# Shaping a minibinder for a DUF6922 protein

The target, a DUF6922 domain-containing protein from Bacteroidota: MQHDSGILSQFSKHLFWDIDTFELDINVHAKFIISKVIQYGNYTDWKLLVKCYGINLIVKNAQKIRELDKRTASFLAIIGEVPKASFLCYSTKPSTPKHWGF

The starting minibinder, 89 residues long: MSKEEIIERAEALIEEAEADIEELKNGGGDPFFVFKNYLALFSDFVGPAVLRALYKKLLKTSANPDEIIELIEELVEELKEELEERKKQ

Modelled complex:
Amino acid sequence: MQHDSGILSQFSKHLFWDIDTFELDINVHAKFIISKVIQYGNYTDWKLLVKCYGINLIVKNAQKIRELDKRTASFLAIIGEVPKASFLCYSTKPSTPKHWGF
Amino acid sequence: MSKEEIIERAEALIEEAEADIEELKNGGGDPFFVFKNYLALFSDFVGPAVLRALYKKLLKTSANPDEIIELIEELVEELKEELEERKKQ
Repeated sequence: MQHDSGILSQFSKHLFWDIDTFELDINVHAKFIISKVIQYGNYTDWKLLVKCYGINLIVKNAQKIRELDKRTASFLAIIGEVPKASFLCYSTKPSTPKHWGF
Repeated sequence: MSKEEIIERAEALIEEAEADIEELKNGGGDPFFVFKNYLALFSDFVGPAVLRALYKKLLKTSANPDEIIELIEELVEELKEELEERKKQ
């Protein structure tokens, strides 16, 4: 039996290539969904993600992603009003922020 | 980092952003990706309040590429204005 995937089916299909969307639950798999969309989602995917979870929850999950692209983290830091240093990807060696200086 | 190095970095970023804007106008690339990229890269030069104001404008647009491109152009103008001010000092 298909779980509720109405809103999940609106996301770009390439985001969930390794799992059937009817097996995803918006509440149970929030970390997975947020991770995929912030890394690979287009503008429509992003707007839908914000509607589903809000900026604060998105940022909270993104802060924990060790291998998150630093540009994505910096974007989220700006809109979420949190320090770049609060993202694990900034505190994990050997990555040094290229735009540190201001 | 010296003032000259800061100016060189900002000038290089402006050139890259203008090239990406031209590509977007020719139908290539993803306007949202370009917006996110330069909002992040320009944060070393432009104050966060200005950047957040541009993001708020983005949220009011449709998914129309032309509207997003206009915001990227506005972002570039903000950096150009900041750079000109620093050159006068």

The site is mostly helical. Target Tyr43, Trp46, Phe75, Ile78 and Ile79 offer aromatic and aliphatic surface, accompanied by the charged Arg71, Glu81 and Lys84. The binder meets them mainly with helices 2 and 3. All structures, and the effect of every change, come from computed predictions rather than measurements.

## Helix 2 and the binder's loops

What does F32A + L58Q do to the starting design?

Predicted affinity falls sharply, and the start is retained. Binder Phe32 originally rests against target Asn42, Tyr43 and Trp46, while binder Leu58 meets target Tyr43. After the changes, the binder cannot be placed reliably. Loss of hydrophobic cover for the target's rings is a likely cause, though either change could be responsible.

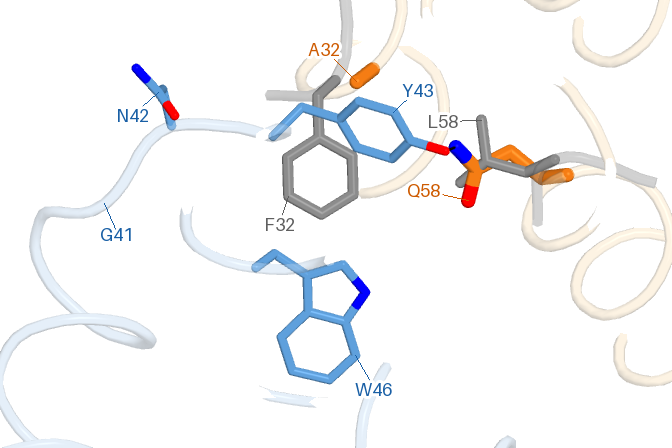
F32A + L58Q near target Asn42, Tyr43 and Trp46, with old side chains gray, new ones orange and target residues blue. Here and below, any dashes link polar atoms that lie close in one sampled model; only those that persist from model to model count as bonds in the text.

How does F33Q compare with the start?

It is predicted to bind better and becomes the best design so far. Binder Phe33 has no lasting partner, whereas glutamine lies against target Tyr40 and hydrogen-bonds to the backbone of Gln39 and Gly41. Binder Lys36 also gains bonds to target Thr72 and the Ile38 backbone. An amide seems well suited to this stretch of available backbone groups.

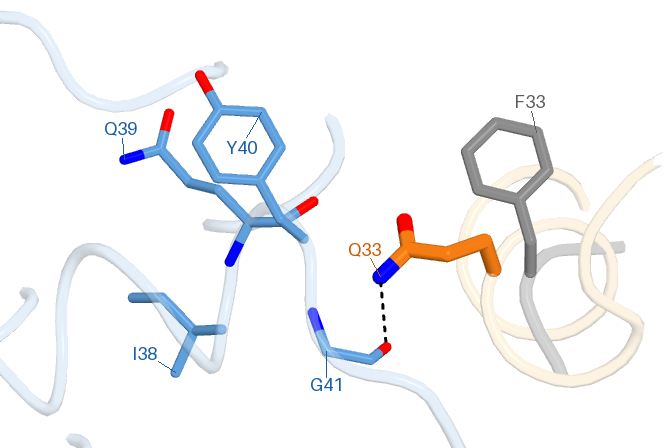
F33Q beside target Gln39, Tyr40 and Gly41.

With that change in place, what follows from F32L + L41I?

Computed binding drops steeply, so both are discarded. Binder Leu32 still reaches target Tyr43 and Trp46 but misses Asn42 and Phe75, which phenylalanine also touches. Binder Ile41 loses leucine's contact with target Arg71. A broad ring may be needed to span the aromatic patch, but this step does not separate the two losses.

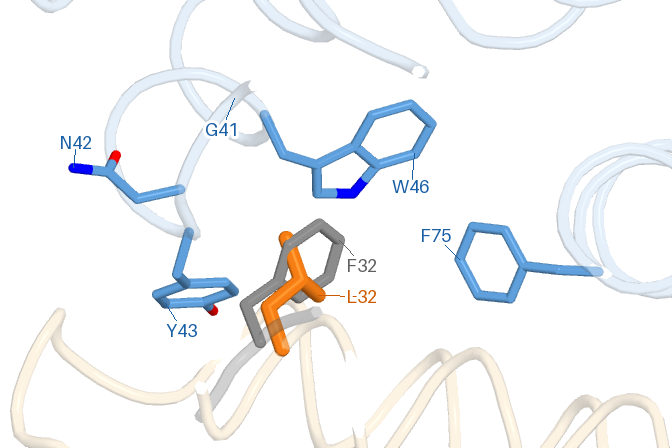
F32L among target Asn42, Tyr43, Trp46 and Phe75.

How does E5D + A63Y fare?

The calculation disfavors the pair, and it is dropped. Binder position 5, in helix 1, engages the target in neither form. In a binder loop, Ala63 only grazes target Tyr43, Thr44 and Lys47, while tyrosine settles against Tyr43. That added contact does not explain the decline.

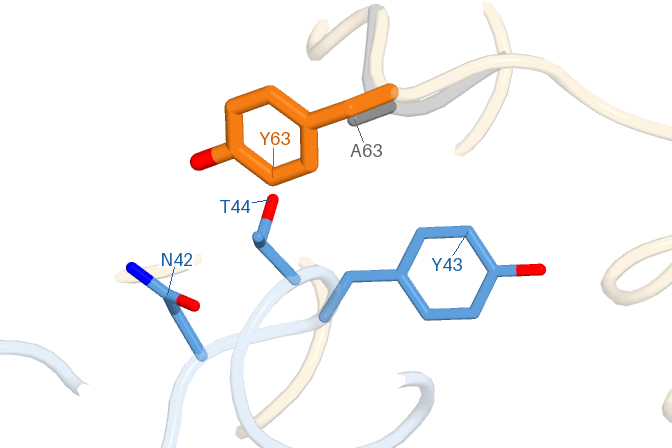
A63Y near target Tyr43 and Thr44.

What is the effect of D30L + S43Y?

The pair is predicted to be very harmful and is left behind. Binder Leu30 gives up aspartate's contact with target Asn42. Binder Ser43 hydrogen-bonds to target Ser74 and Lys84, whereas its tyrosine replacement leans on Ile78 and Lys84 without either bond. Lost polar contacts at either position, or the added bulk, could be the cause.

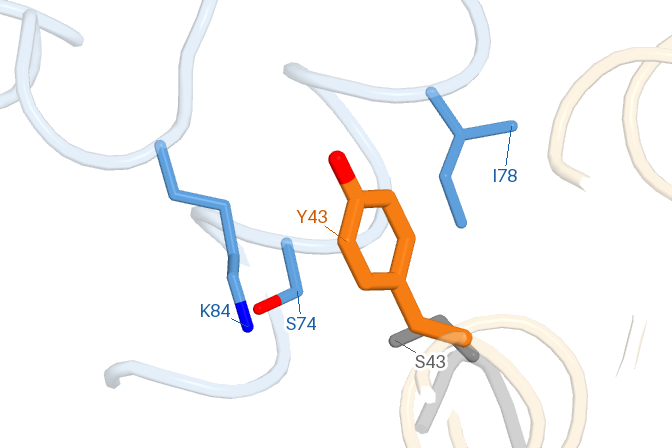
S43Y with target Ser74, Ile78 and Lys84.

What happens with the two charge reversals E5K + D44R?

Predicted affinity hardly moves, and the best design so far stands. Binder position 5 remains uninvolved, and Arg44 loses the salt bridge that aspartate makes with target Lys84. The bridge apparently contributes little, as often happens when water competes for charged groups.

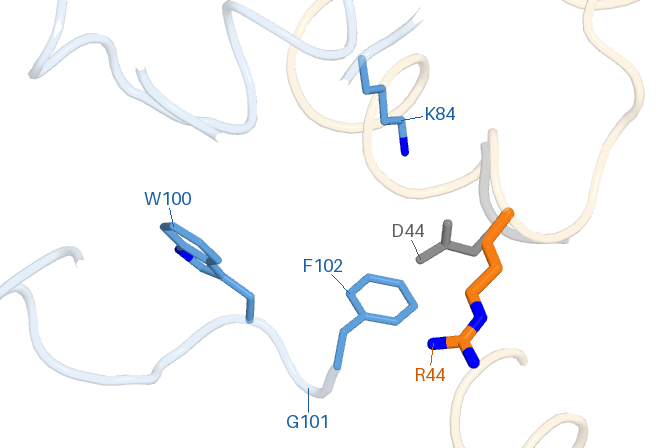
D44R with target Lys84, Trp100 and Phe102.

What about L41D alone?

It is predicted to be harmless but offers no gain, so leucine stays. Binder Asp41 turns a packing contact with target Arg71 into a salt bridge, while binder Asn37 loses its hydrogen bond to that arginine. These effects may cancel. Such tolerance also casts suspicion on F32L in the earlier pair, although isoleucine need not behave like aspartate.

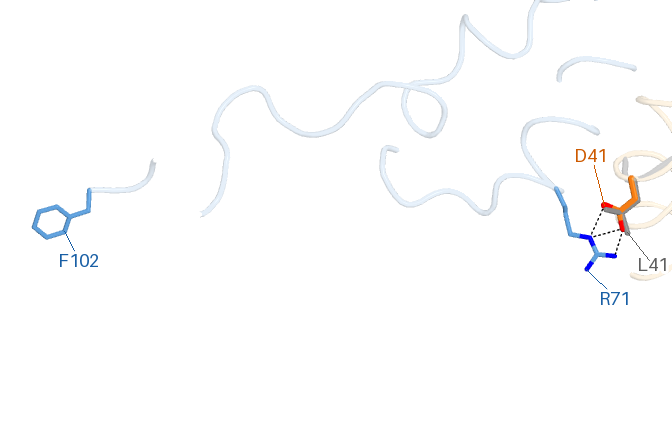
L41D with target Arg71 and Phe102.

## Helices 2 and 3 along the target's hydrophobic face

Where does R9Y + L59M lead?

Computed binding goes up, and both changes join F33Q. Binder position 9 has no persistent target contact before or after. Binder Leu59 only brushes target Tyr43, but methionine reaches Trp46 and Lys47, and binder Thr61 and Ala63 gain contacts with target Tyr43. The longer, flexible side chain is the plausible contributor, though it is not tested alone.

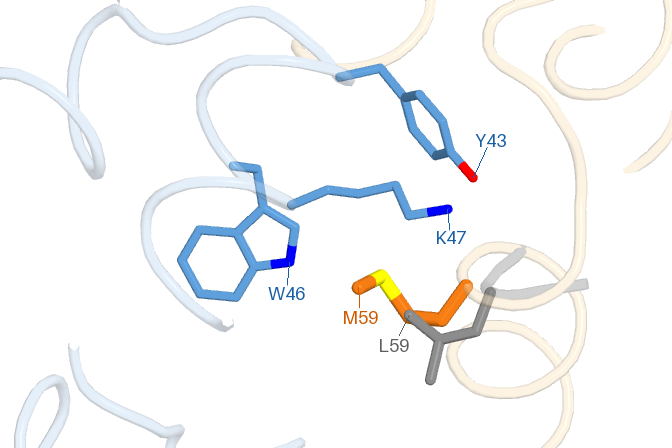
L59M beside target Tyr43, Trp46 and Lys47.

How does this design respond to E15A + A40G?

The calculation favors the pair, which is carried forward. Binder position 15 lies outside the interface. Binder Ala40 sits against target Arg71 and Phe75, which glycine merely skims. Nearby, binder Lys36 gains packing with target Thr72, while binder Asn37 and Ser43 each lose a hydrogen bond. Removing a methyl group may let helix 2 settle differently, but neither change can be credited separately.

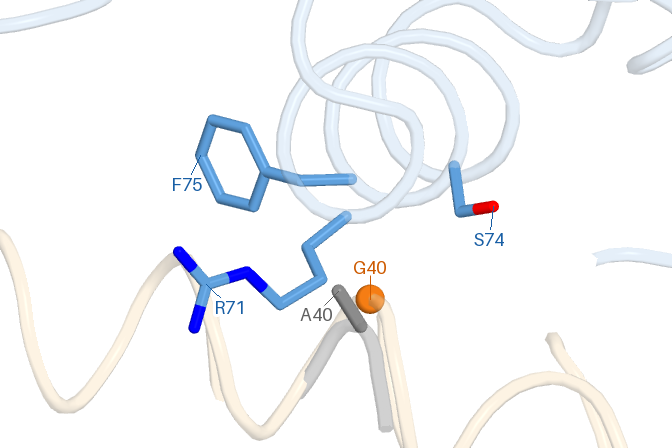
A40G facing target Arg71, Ser74 and Phe75.

What comes of Y55L + M59S?

This variant is predicted to bind worse and is set aside. Binder Tyr55 both touches and hydrogen-bonds to target Trp46. Leucine contacts target Phe75, Ile78 and Ile79 but abandons the tryptophan. Binder Ser59 likewise loses methionine's hold on target Trp46 and Lys47, so uncovering Trp46 is a reasonable explanation.

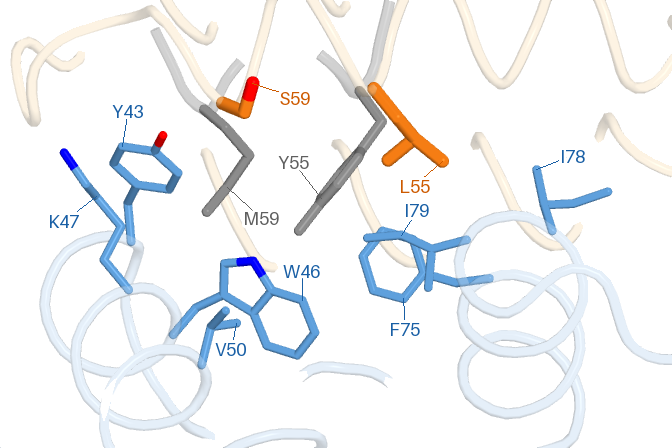
Y55L + M59S with target Trp46, Lys47, Phe75 and Ile79.

How does P48E affect the prediction?

Computed binding stays about level, and proline remains. Binder Glu48 makes fuller contact with target Ile78 than proline does, but a charged side chain probably gains little against that nonpolar surface.

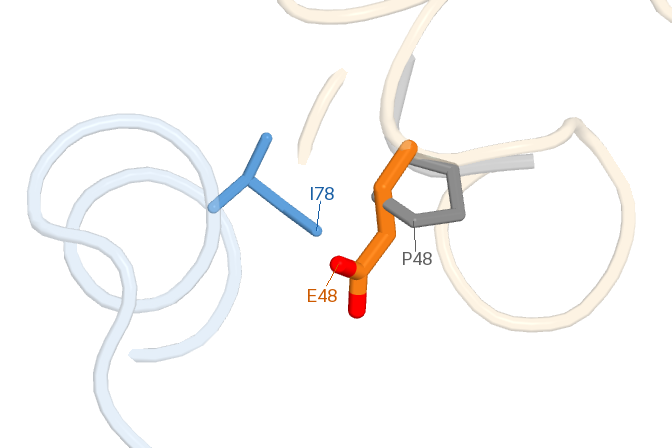
P48E next to target Ile78.

## Around target Ile38 to Thr44

What does Y9W + Q33S bring?

Predicted affinity falls, and neither change is kept. Binder Trp9 finds no stable partner. Binder Ser33 loses glutamine's contact with target Tyr40 and its bond to the Gly41 backbone, and binder Lys36 lets go of target Thr72. Serine is polar but probably too short to do glutamine's job.

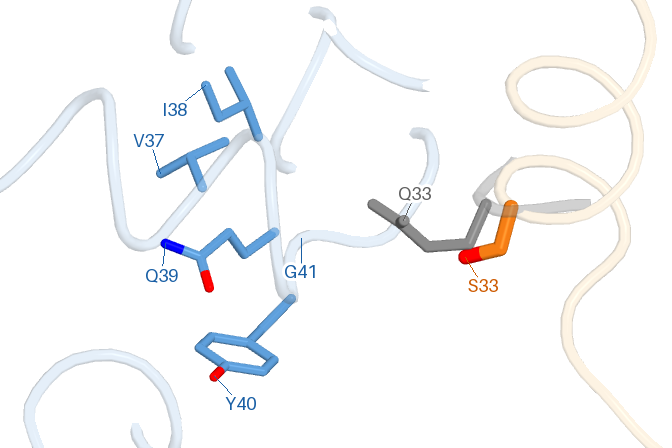
Q33S near target Tyr40 and Gly41.

And what of Q33L on its own?

It is predicted to be harmful, so glutamine stays. Binder Leu33 still touches target Tyr40, but its side chain cannot hydrogen-bond to Gly41. Taken with phenylalanine and serine, this suggests that the position needs both reach and a polar tip.

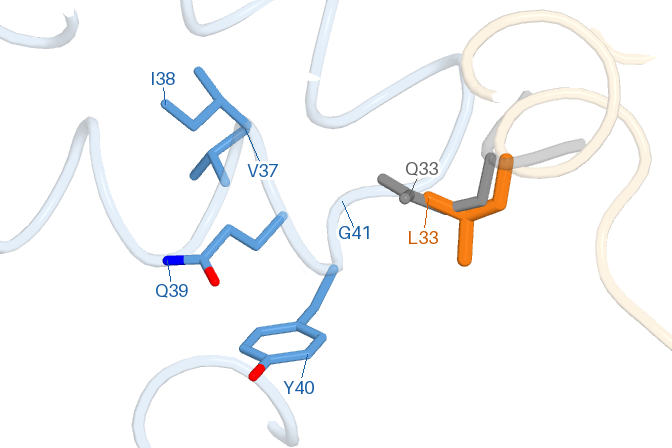
Q33L alongside target Gln39, Tyr40 and Gly41.

How does P48A + A63G turn out?

The calculation shows no clear preference, leaving the best design so far in place. Binder position 48 stays at the fringe of target Ile78. Binder Gly63 largely loses alanine's contact with target Tyr43, while binder Thr61 trades packing on that tyrosine for a hydrogen bond. Both changed positions appear to tolerate small residues.

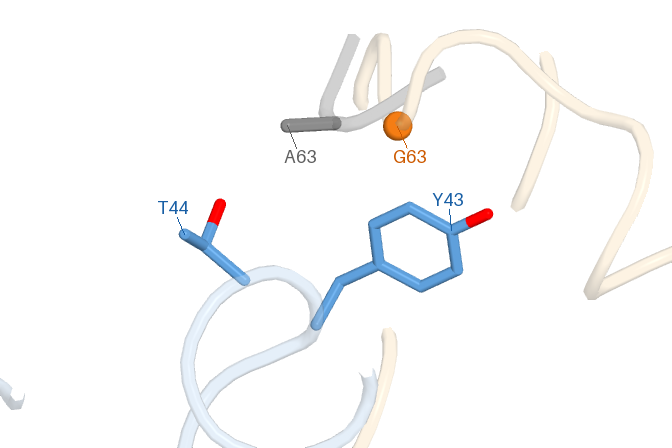
A63G near target Tyr43 and Thr44.

What results from K36H + R52F?

Computed binding goes down, and the pair is rejected. Binder His36 retains contact with target Thr72 and Phe75 but lacks lysine's bond to the Ile38 backbone. Binder Phe52 touches target Ile79, giving up arginine's bond to the Ile78 backbone and its contact with Glu81. Each change removes a long hydrogen-bond donor, and either loss could matter.

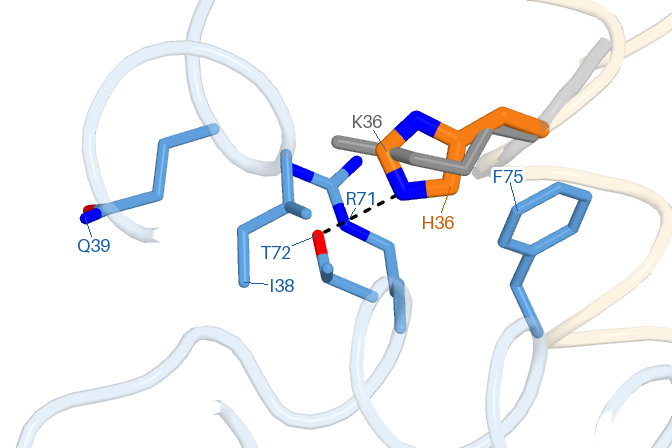
K36H with target Ile38, Thr72 and Phe75.

## Around target Trp46, Phe75 and Ile79

How does G40K + Y55W compare with the best design so far?

It is predicted to bind far worse and is not adopted. Binder Trp55 keeps tyrosine's neighbors, target Trp46, Phe75 and Ile79, but not its hydrogen bond to Trp46. Binder Lys40 reaches target Ser74, while binder Asp30, Gln33 and Lys36 all lose contacts. Extra bulk at either changed position may push helix 2 out of place.

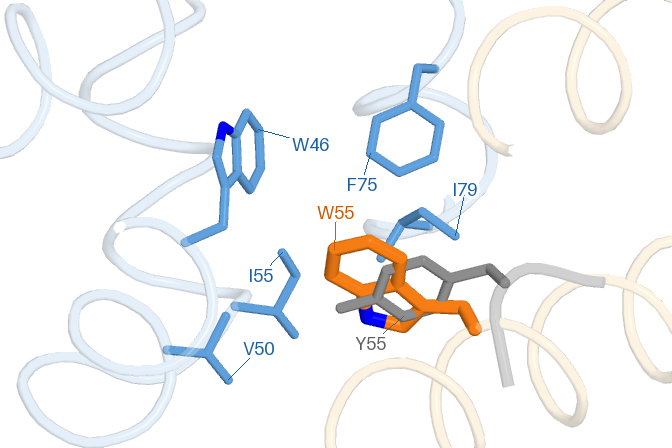
Y55W among target Trp46, Phe75 and Ile79.

What does P48F + Y55L do?

The calculation strongly disfavors it, and it is dropped. Binder Phe48 lies against target Ile78, but binder Leu55 again loses target Trp46, and binder Ser43 and Arg52 no longer pack against target Ile78. The new ring may displace useful neighbors, compounding the loss of tyrosine.

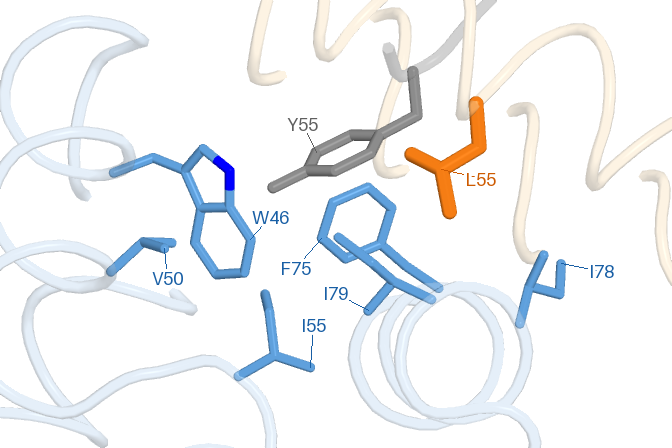
Y55L with target Trp46, Phe75, Ile78 and Ile79.

## The interface as a whole

The best design overall carries R9Y + E15A + F33Q + A40G + L59M. It is predicted to bind far better than the start, with a confidently modelled interface.

Its sequence: MSKEEIIEYAEALIAEAEADIEELKNGGGDPFQVFKNYLGLFSDFVGPAVLRALYKKLMKTSANPDEIIELIEELVEELKEELEERKKQ

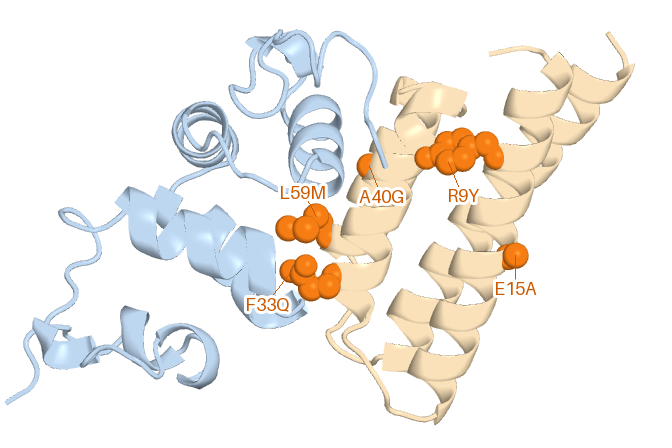
The final complex, with the target pale blue, the binder pale orange and side chains that differ from the start as orange spheres.

The predictions favor a binder that covers the target's aromatic patch with Phe32, Tyr55, Leu58 and a flexible Met59, with the tyrosine also hydrogen-bonding to target Trp46. The evidence for these four comes from paired changes. Binder Leu39 and Leu51 add nonpolar contact with target Ile78 but are untested.

Around this core, they favor polar side chains long enough to bond to the target's backbone: Gln33 most clearly, and probably Lys36 and Arg52. Small residues appear to suit binder positions 40, 43 and 63, while positions 41, 44 and 48 accept the charged replacements tried without predicted gain. The calculations argue against adding bulk at those small positions, replacing the aromatic rings at 32 and 55, or trading hydrogen bonds to the target's backbone for nonpolar contact alone.